# Changing an antibody Fv against a LysR family regulator

The target is a LysR family transcriptional regulator from Actinomycetes.

Target sequence: MDLNLLKGLDALLEHRSVQDAAAQLGLTQPAVSRILARLRTATGDAILVRAGREMVPTGRALELRDEVRDLVARAESVLAPRRRPRSCDVVARVHRPLPRRVPVGGRADPRTDGG

Starting heavy (HC) and light (LC) chains, each numbered sequentially: VH: QVQLQQSGSEMARPGASVKLPCKASGDTNDYYGFHWVKQRHGHGPEWIGNIFLYKGMTNYAEKFKNKVTLTVDRSSRTVYMHLSRLTSEDSAVYYCTRDPEDDDSFYWGQGTSLTVSS VL: DILMTQTPLSLPVSLGDQASISCRSSQNLLGYSGNNDLEWYLQRPGQSPKLLIYKASNRASGVPDRFSGSGSGTDFTLKISRVEAEDLGIYYCFQARYGLWTFGGGTKLEIK

Here is the predicted structure of the unmutated complex.
């Protein structure tokens, strides 16, 4: 799985524009178009179709949207310079198990302790 | 080269339904949308909605959701706009358009003039 | 909904005059790429709208250089440097962001 495909999908769903997605990603428009072609192959779905000057997501693309955004956000937080905040119980902190589920309620950022 | 053929004029009685065709020739791409635009005499154009050959996906302007149904016949590459419960307010020219492949002009049909009268 | 407001509604001119038409959008049309997703159309009687300007300032193919578009964000202007008889008709600004099309109310360019 290429993380750039997920970043590309997230940007395309946010902007509904190859041009704007390319600008956000620092890529050329042909490169973003190739990402969309790869997404279509990988999912077996059109993902986005052209409506006038912008792209319109399919039902499948909308189903994926929140999960893709969360995955991209988590991937980017792994590379961030911040340390993981101290939080509630972790039985084997030395083992560094999978990141905790967001233990606080609401729509907290996974990096905030609430989550 | 995409060309769109619409019927020239249609007449209907109030309360009836009508089905307006837009036939595309030269079109080979299912991922590009067909849009419908209403223009009453003396008024600006109003976007009705769009449809794709891809799975018959549709989007509608809120104003038209309960008036219009868009359908497509993939084999004949013909898009249909169904108007229901016709009133005199539905009398207008209806254009179909098809998205271009690049940042260029939309393809426009010649328009269908619908007259709803007793 | 996105509202598109044009001024003036009617613009009487003499041939050879300069004409200027304004369009205001209720929403920012500047995309992340720095392009403004604003178009200008001319509709002559009995015809479908014809594209003049796309991305606020780019002339469509075959459009004479006497037409120019400018503006950014929410405020846009179409200028015609020397009006000719073929330029008469109704001008519409147009946006198609987010899969929703909106036309302005129109500006009729007509002879004094």
């Amino acid at each position: 799985m290429d993380l750039n495909l997920l970043k590309g999908l997230d940007a395309l769903l946010e902007h509904r524009s190859v041009q704007d997605a390319a600008a956000q990603l620092g890529l050329t428009q042909p490169a973003v178009s190739r990402i969309l072609a790869r997404l279509r192959t990988a999912t077996g779905d059109a993902i986005l179709v052209r409506a006038g000057r912008e792209m319109v997501p399919t039902g499948r693309a909308l189903e994926l949207r929140d999960e893709v955004r969360d995955l991209v956000a988590r991937a980017e937080s792994v590379l961030a310079p911040r340390r993981r905040p101290r939080s509630c119980d972790v039985v084997a902190r030395v083992h560094r198990p999978l990141p905790r589920r967001v233990p606080v309620g609401g729509r907290a950022d996974p990096r905030t302790d609430g989550g | 080269q995409v060309q769109l053929q619409q019927s020239g004029s249609e007449m209907a009685r109030p309360g009836a339904s009508v089905k307006l065709p837009c036939k595309a020739s030269g079109d080979t791409n299912d991922y590009y949308g067909f849009h419908w635009v209403k223009q009453r005499h003396g008024h600006g154009p109003e976007w009705i909605g769009n449809i794709f050959l891809y799975k018959g996906m549709t989007n509608y302007a809120e104003k038209f959701k309960n008036k219009v149904t868009l359908t497509v016949d993939r084999s004949s590459r013909t898009v249909y706009m169904h108007l229901s419960r016709l009133t005199s307010e539905d009398s207008a020219v209806y254009y179909c358009t098809r998205d271009p492949e690049d940042d260029d002009s939309f393809y426009w049909g010649q328009g269908t003039s619908l007259t709803v009268s007793s | 909904d996105i509202l598109m407001t044009q001024t003036p509604l009617s613009l009487p001119v003499s041939l050879g005059d300069q004409a200027s038409i304004s369009c205001r959008s209720s929403q920012n049309l500047l995309g992340y790429s720095g392009n403004n997703d604003l178009e200008w159309y001319l509709q002559r009687p009995g015809q479908s709208p014809k594209l003049l300007i796309y991305k606020a300032s780019n002339r469509a193919s075959g459009v004479p250089d006497r037409f120019s578009g400018s503006g950014s964000g929410t405020d846009f202007t179409l200028k015609i440097s020397r009006v000719e008889a073929e330029d008469l008709g109704i001008y519409y600004c147009f946006q198609a962001r987010y899969g929703l099309w909106t036309f302005g109310g129109g500006t009729k360019l007509e002879i004094k």

All structures and binding outcomes here come from prediction, and none from measurement.

1. HC D102E lengthens an acidic side chain in CDR-H3, where Asp102 only grazes target Arg50 and Arg53. The mutant ranks level with the starting design, which remains the reference. Glu102 is just as loosely engaged, although LC Ser33 gains a contact with target Asp20. The extra carbon apparently does not bring the charge into useful range.

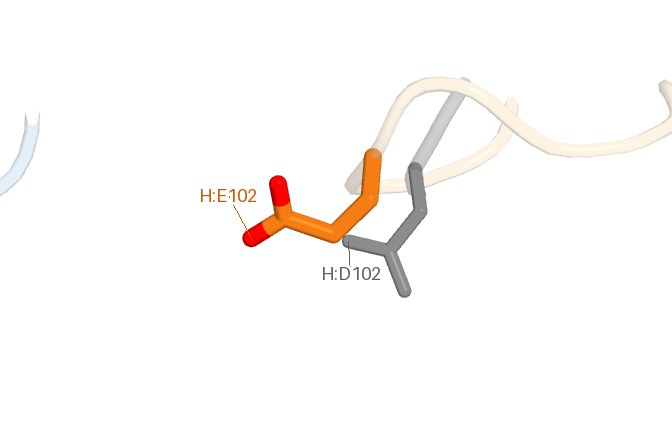
HC D102E, with the old side chain gray and the new one orange; target residues, blue in these close-ups, are too distant to appear. Here and below, any dashes link polar atoms that lie close in one sampled model; the text follows the consensus of the predictions, so the two can differ.

2. HC F52I + N59F + P100Y and LC Y98N are tried together. HC Phe52 rests against target Val49, Arg50 and Ala51, HC Asn59 skims Val56, and HC Pro100 skims Arg50 and Arg53. LC Tyr98 makes a backbone hydrogen bond to target Glu54. Computed binding goes down, and the changes are dropped. The mutant has no reliable placement on the target. Losing the flat ring at HC 52 may contribute, but no single change can be blamed.

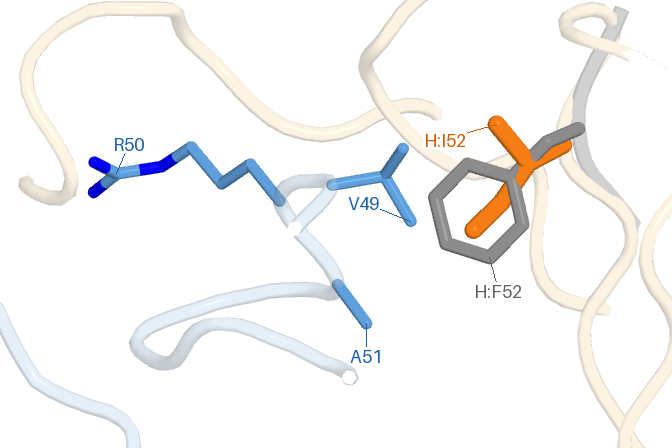
HC F52I laid onto the reference pose, beside target Val49, Arg50 and Ala51.

3. HC F106Q puts a polar amide in place of a ring that lies against target Gly52 and Arg53. Predicted binding holds steady, so Phe106 stays. Gln106 hydrogen-bonds to Arg53, and HC Asp103 takes over from HC Asp104 in bonding to that arginine through the backbone. Meanwhile, HC His35 loses its bond to target Gly52. The gains and losses seem to cancel.

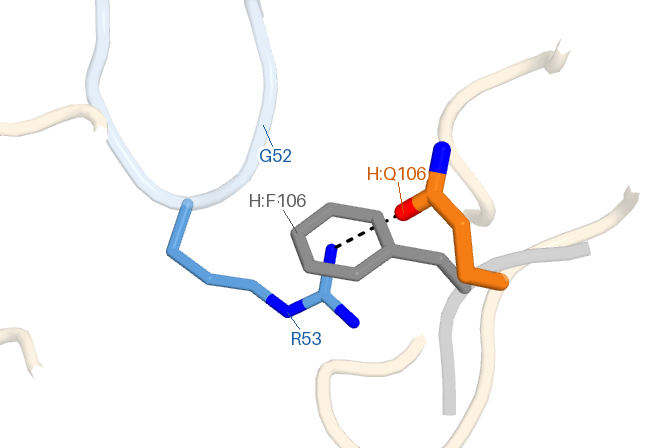
HC F106Q with target Gly52 and Arg53.

4. LC R97H replaces a CDR-L3 arginine that forms a salt bridge with target Asp20. The mutant ranks higher and becomes the reference. His97 has no lasting contact with the target, and the Fv shifts. HC Tyr54 now leans on target Asp45 and hydrogen-bonds to the backbone of Gly44 and Asp45, while HC His35 and Phe52 let go of Ala51. The benefit may come from this new seating, since the histidine's own contacts do not explain it.

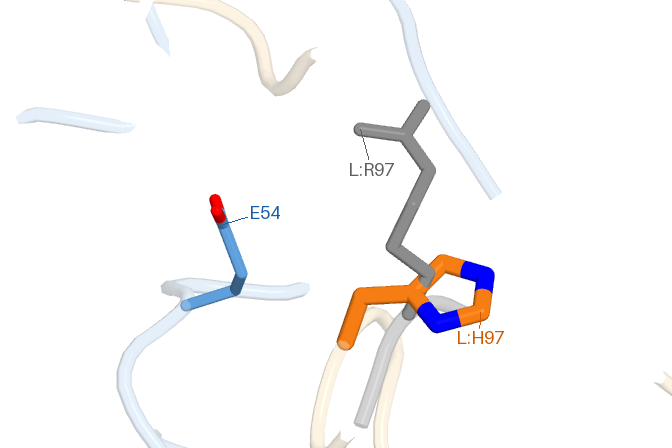
LC R97H near target Glu54, with the earlier binder laid onto the new pose.

5. HC Y32W enlarges a CDR-H1 ring that sits against target Arg50. This is predicted to weaken binding severely, and Tyr32 is kept. No dependable pose emerges. Tryptophan often pairs well with arginine, so the likely trouble is fit: its double ring may be too bulky for this spot.

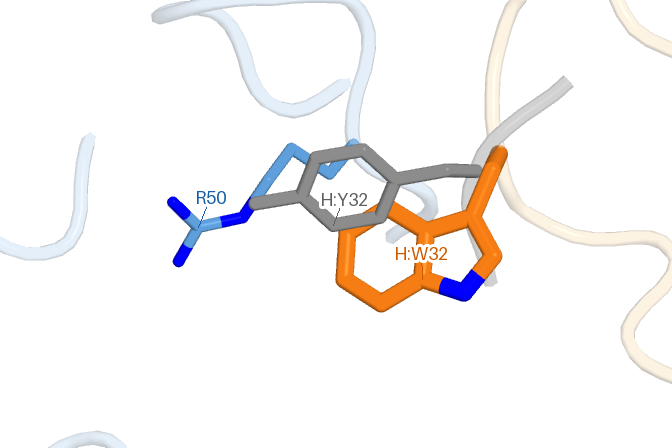
HC Y32W with target Arg50.

6. HC Y54E swaps in an acid for the tyrosine that touches target Asp45 and Ala46 and bonds to the backbone of Gly44 and Asp45. By the model, the mutant is far less likely to bind, so the reference stands. Its position on the target is uncertain. Glutamate gives up the ring and the hydroxyl donor, and it would probably be repelled by Asp45.

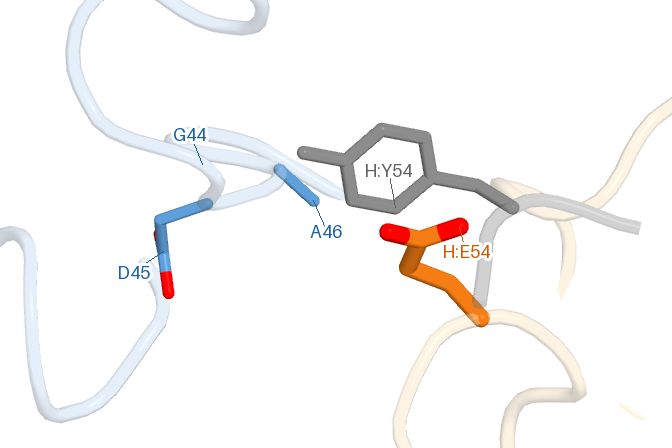
HC Y54E with target Gly44, Asp45 and Ala46.

7. The next mutant combines HC D99E with LC Y32M + D37A + G99S. HC Asp99 touches target Gly52 and hydrogen-bonds to its backbone. LC Tyr32 brushes target Glu14 and His15, LC Asp37 sits near the like-charged Glu54, and LC Gly99 brushes Ala51. Computed binding falls steeply, and none of the changes is kept. The model cannot settle on a complex. A longer acid at HC 99 might spoil the bond to Gly52, but the other changes could matter as much.

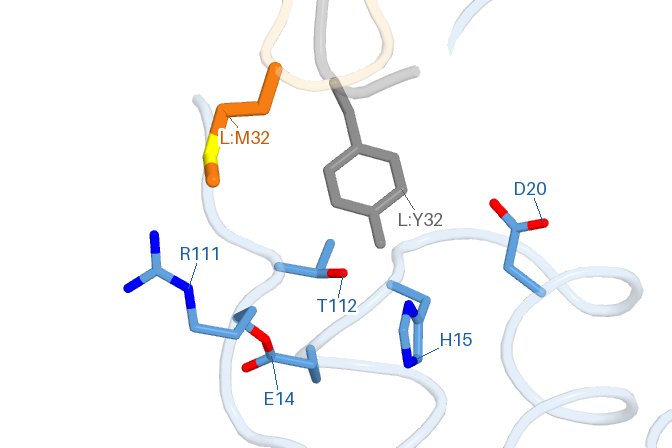
LC Y32M laid onto the reference pose, near target Glu14, His15, Asp20, Arg111 and Thr112.

8. HC Y31L replaces a tyrosine that lies against target Arg40 and Ala46, with its backbone hydrogen-bonded to the backbone of Arg50. The change is expected to reduce affinity greatly and is discarded. There is no trustworthy pose to inspect. Leucine could in principle make the same backbone bond, which suggests that the broad aromatic side chain is what this patch needs.

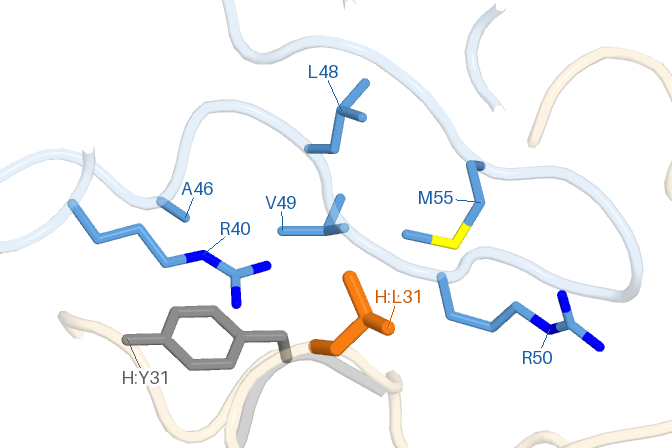
HC Y31L laid onto the reference pose, among target Arg40, Ala46, Leu48, Val49, Arg50 and Met55.

9. HC F52L changes only the CDR-H2 phenylalanine, which in the current reference touches target Val49. The mutant ranks much lower, and Phe52 stays. Again the placement is unresolved. Leucine is hydrophobic but branched, so the result points to a need for a flat ring here, consistent with the isoleucine in mutant 2.

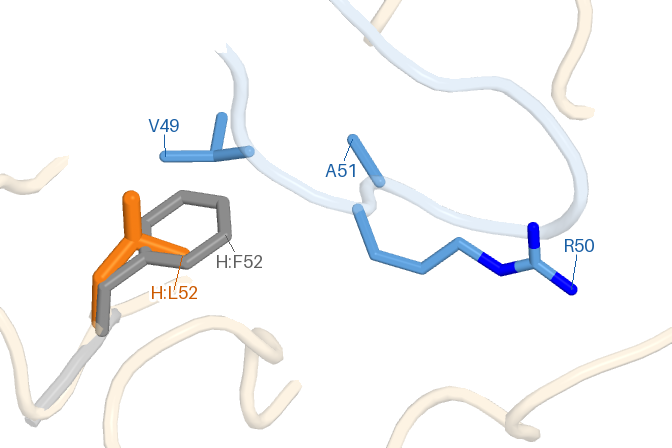
HC F52L laid onto the reference pose, beside target Val49, Arg50 and Ala51.

10. HC Y31N + F52M + D99N is paired with LC D37Y. On the HC, Tyr31 contacts target Arg40, Ala46 and Arg50, Phe52 meets Val49, and Asp99 bonds to Gly52. LC Asp37 is the acid near target Glu54. Predicted binding drops sharply, leaving the reference in place. The model finds no convincing arrangement. The mutant removes both rings that proved sensitive in mutants 8 and 9, a plausible cause that leaves the effects of the aspartate changes unknown.

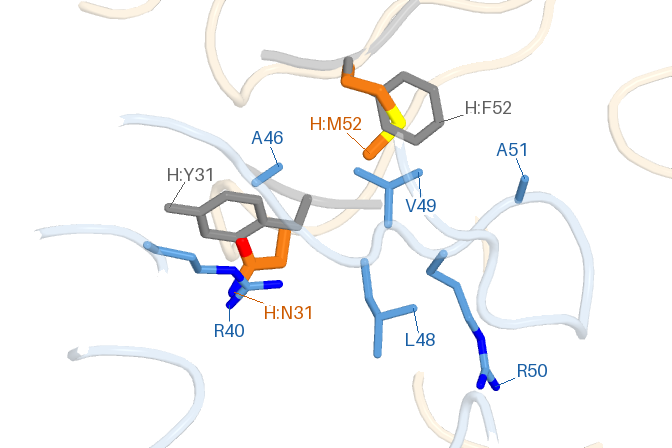
HC Y31N + F52M laid onto the reference pose, with target Arg40, Ala46 and Leu48 through Ala51.

11. HC G33L + M57Y comes with LC G31P + Y98F. HC Gly33 shares a backbone hydrogen bond with target Arg50. The others make only glancing contact: HC Met57 with target Ala46 and Val49, LC Gly31 with Glu54, and LC Tyr98 with Ala51 and Val56. The set is predicted to weaken binding a great deal and is not carried forward. No clear pose results. Leucine may crowd the target backbone and proline may distort CDR-L1, but neither is tested alone.

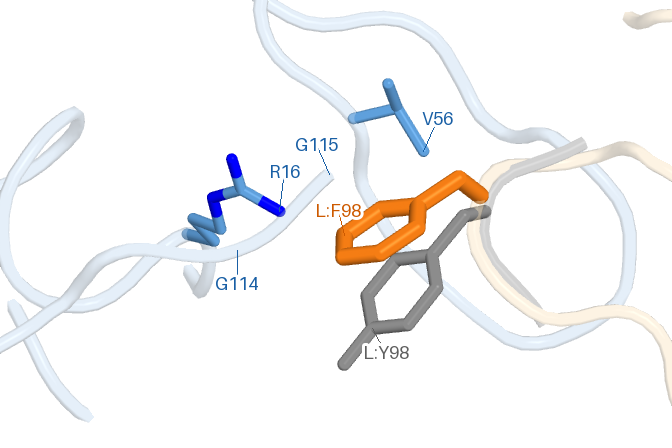
LC Y98F laid onto the reference pose, with target Arg16, Val56, Gly114 and Gly115.

12. LC W101F shrinks a CDR-L3 ring that makes only faint contact with target Gly52. Computed binding goes up, and this mutant is the new reference. Phe101 settles against Gly52, and HC Pro100 gains contact with target Arg53. Glycine leaves the target backbone exposed, and the smaller ring probably lets the Fv approach that loop more closely.

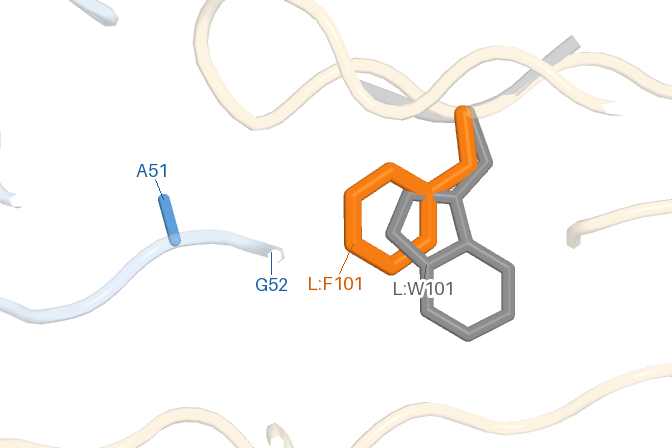
LC W101F with target Ala51 and Gly52, the earlier binder laid onto the new pose.

13. HC F52H joins LC G31R + N35H + Y98N. HC Phe52 touches target Val49, LC Gly31 and Asn35 just reach target Glu54, and LC Tyr98 has no persistent contact. The combination is expected to enhance affinity and takes over as the reference. HC His52 keeps a flat ring on Val49 and adds a hydrogen bond to the Arg50 backbone. LC Arg31 forms salt bridges with target Asp20 and Glu54 and bonds to the His15 backbone. LC His35 hydrogen-bonds to target Gln19 and Glu54, while LC Asn98 only grazes Val56. The Fv shifts, with HC Gly33 losing its bond to Arg50 and HC Tyr54 bonding to the Asp45 side chain and Ala46 backbone. Matching the acidic patch with a positive charge and hydrogen-bond donors is a plausible explanation, though the credit belongs to the whole set.

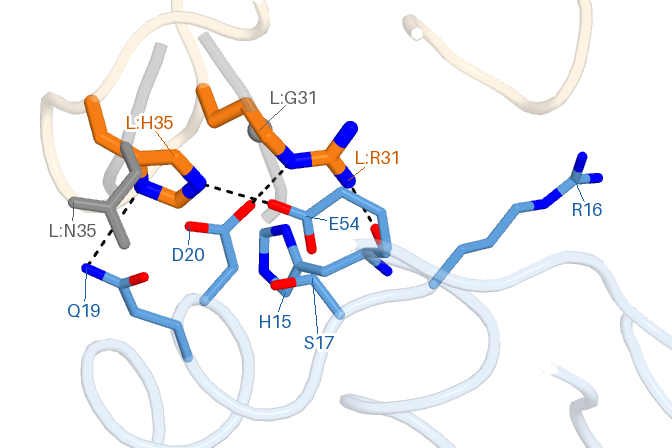
LC G31R + N35H with target His15, Arg16, Ser17, Gln19, Asp20 and Glu54, the earlier binder laid onto the new pose.

14. HC N50M puts a longer, nonpolar side chain where asparagine lightly touches target Ala51. By the model, the mutant is about as likely to bind as the reference, so Asn50 stays. Met50 does fit against target Ala51 and Val56. The contacts do not explain why this brings no predicted gain.

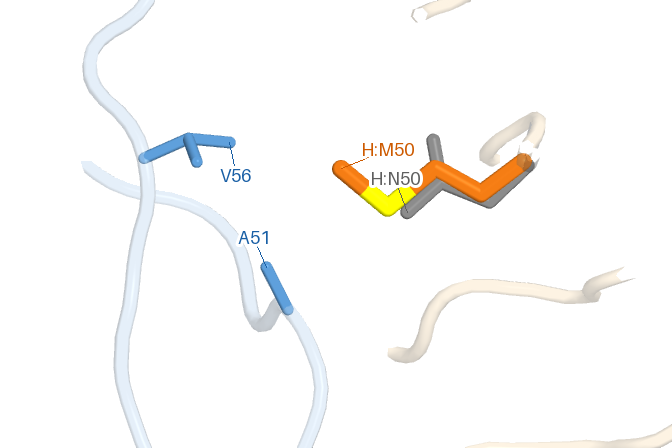
HC N50M with target Ala51 and Val56, the earlier binder laid onto the new pose.

The best design overall is mutant 13, which carries HC F52H and LC G31R + N35H + R97H + Y98N + W101F. It ranks far higher than the starting design, and its interface is predicted with confidence.

Final sequences: VH: QVQLQQSGSEMARPGASVKLPCKASGDTNDYYGFHWVKQRHGHGPEWIGNIHLYKGMTNYAEKFKNKVTLTVDRSSRTVYMHLSRLTSEDSAVYYCTRDPEDDDSFYWGQGTSLTVSS VL: DILMTQTPLSLPVSLGDQASISCRSSQNLLRYSGHNDLEWYLQRPGQSPKLLIYKASNRASGVPDRFSGSGSGTDFTLKISRVEAEDLGIYYCFQAHNGLFTFGGGTKLEIK

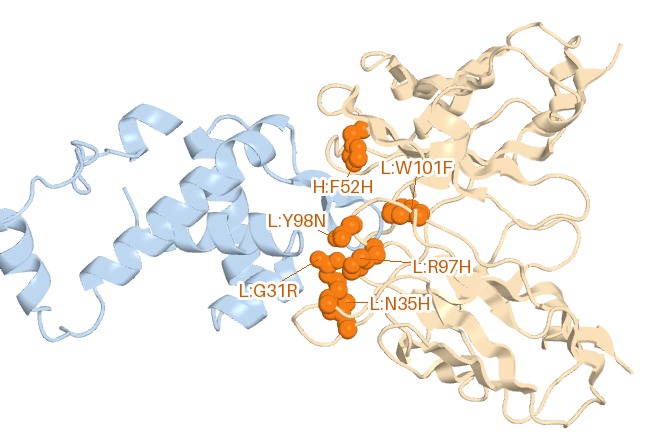
The final complex, with the target pale blue, the binder pale orange and the side chains that differ from the start as orange spheres.

The predictions favor a binder that covers the target from Arg40 to Arg53 with well-sized aromatic rings. The best-supported are HC Tyr31 against target Arg40, Ala46 and Val49, HC Tyr32 against Arg50, and HC Tyr54 at Asp45 and Ala46. HC 52 appears to need a flat ring on Val49, either phenylalanine or histidine. At LC 101, phenylalanine suits target Gly52 better than tryptophan does.

Polar partners complete the modelled interface. HC Asp99 bonds to the backbone of target Gly52, LC Glu39 pairs with Arg53, and HC Lys55 pairs with Asp45. LC Arg31 and His35 together serve target Gln19, Asp20 and Glu54, with LC Tyr32 and Ser33 on the same helix as Asp20, although their separate contributions are untested.

The predictions argue against aliphatic replacements at HC 31 and 52, tryptophan at HC 32, and an acid at HC 54, next to target Asp45. The changes tried at HC 50, 102 and 106 make little difference. Individual contacts can also mislead: at LC 97, histidine is favored even though it gives up arginine's salt bridge.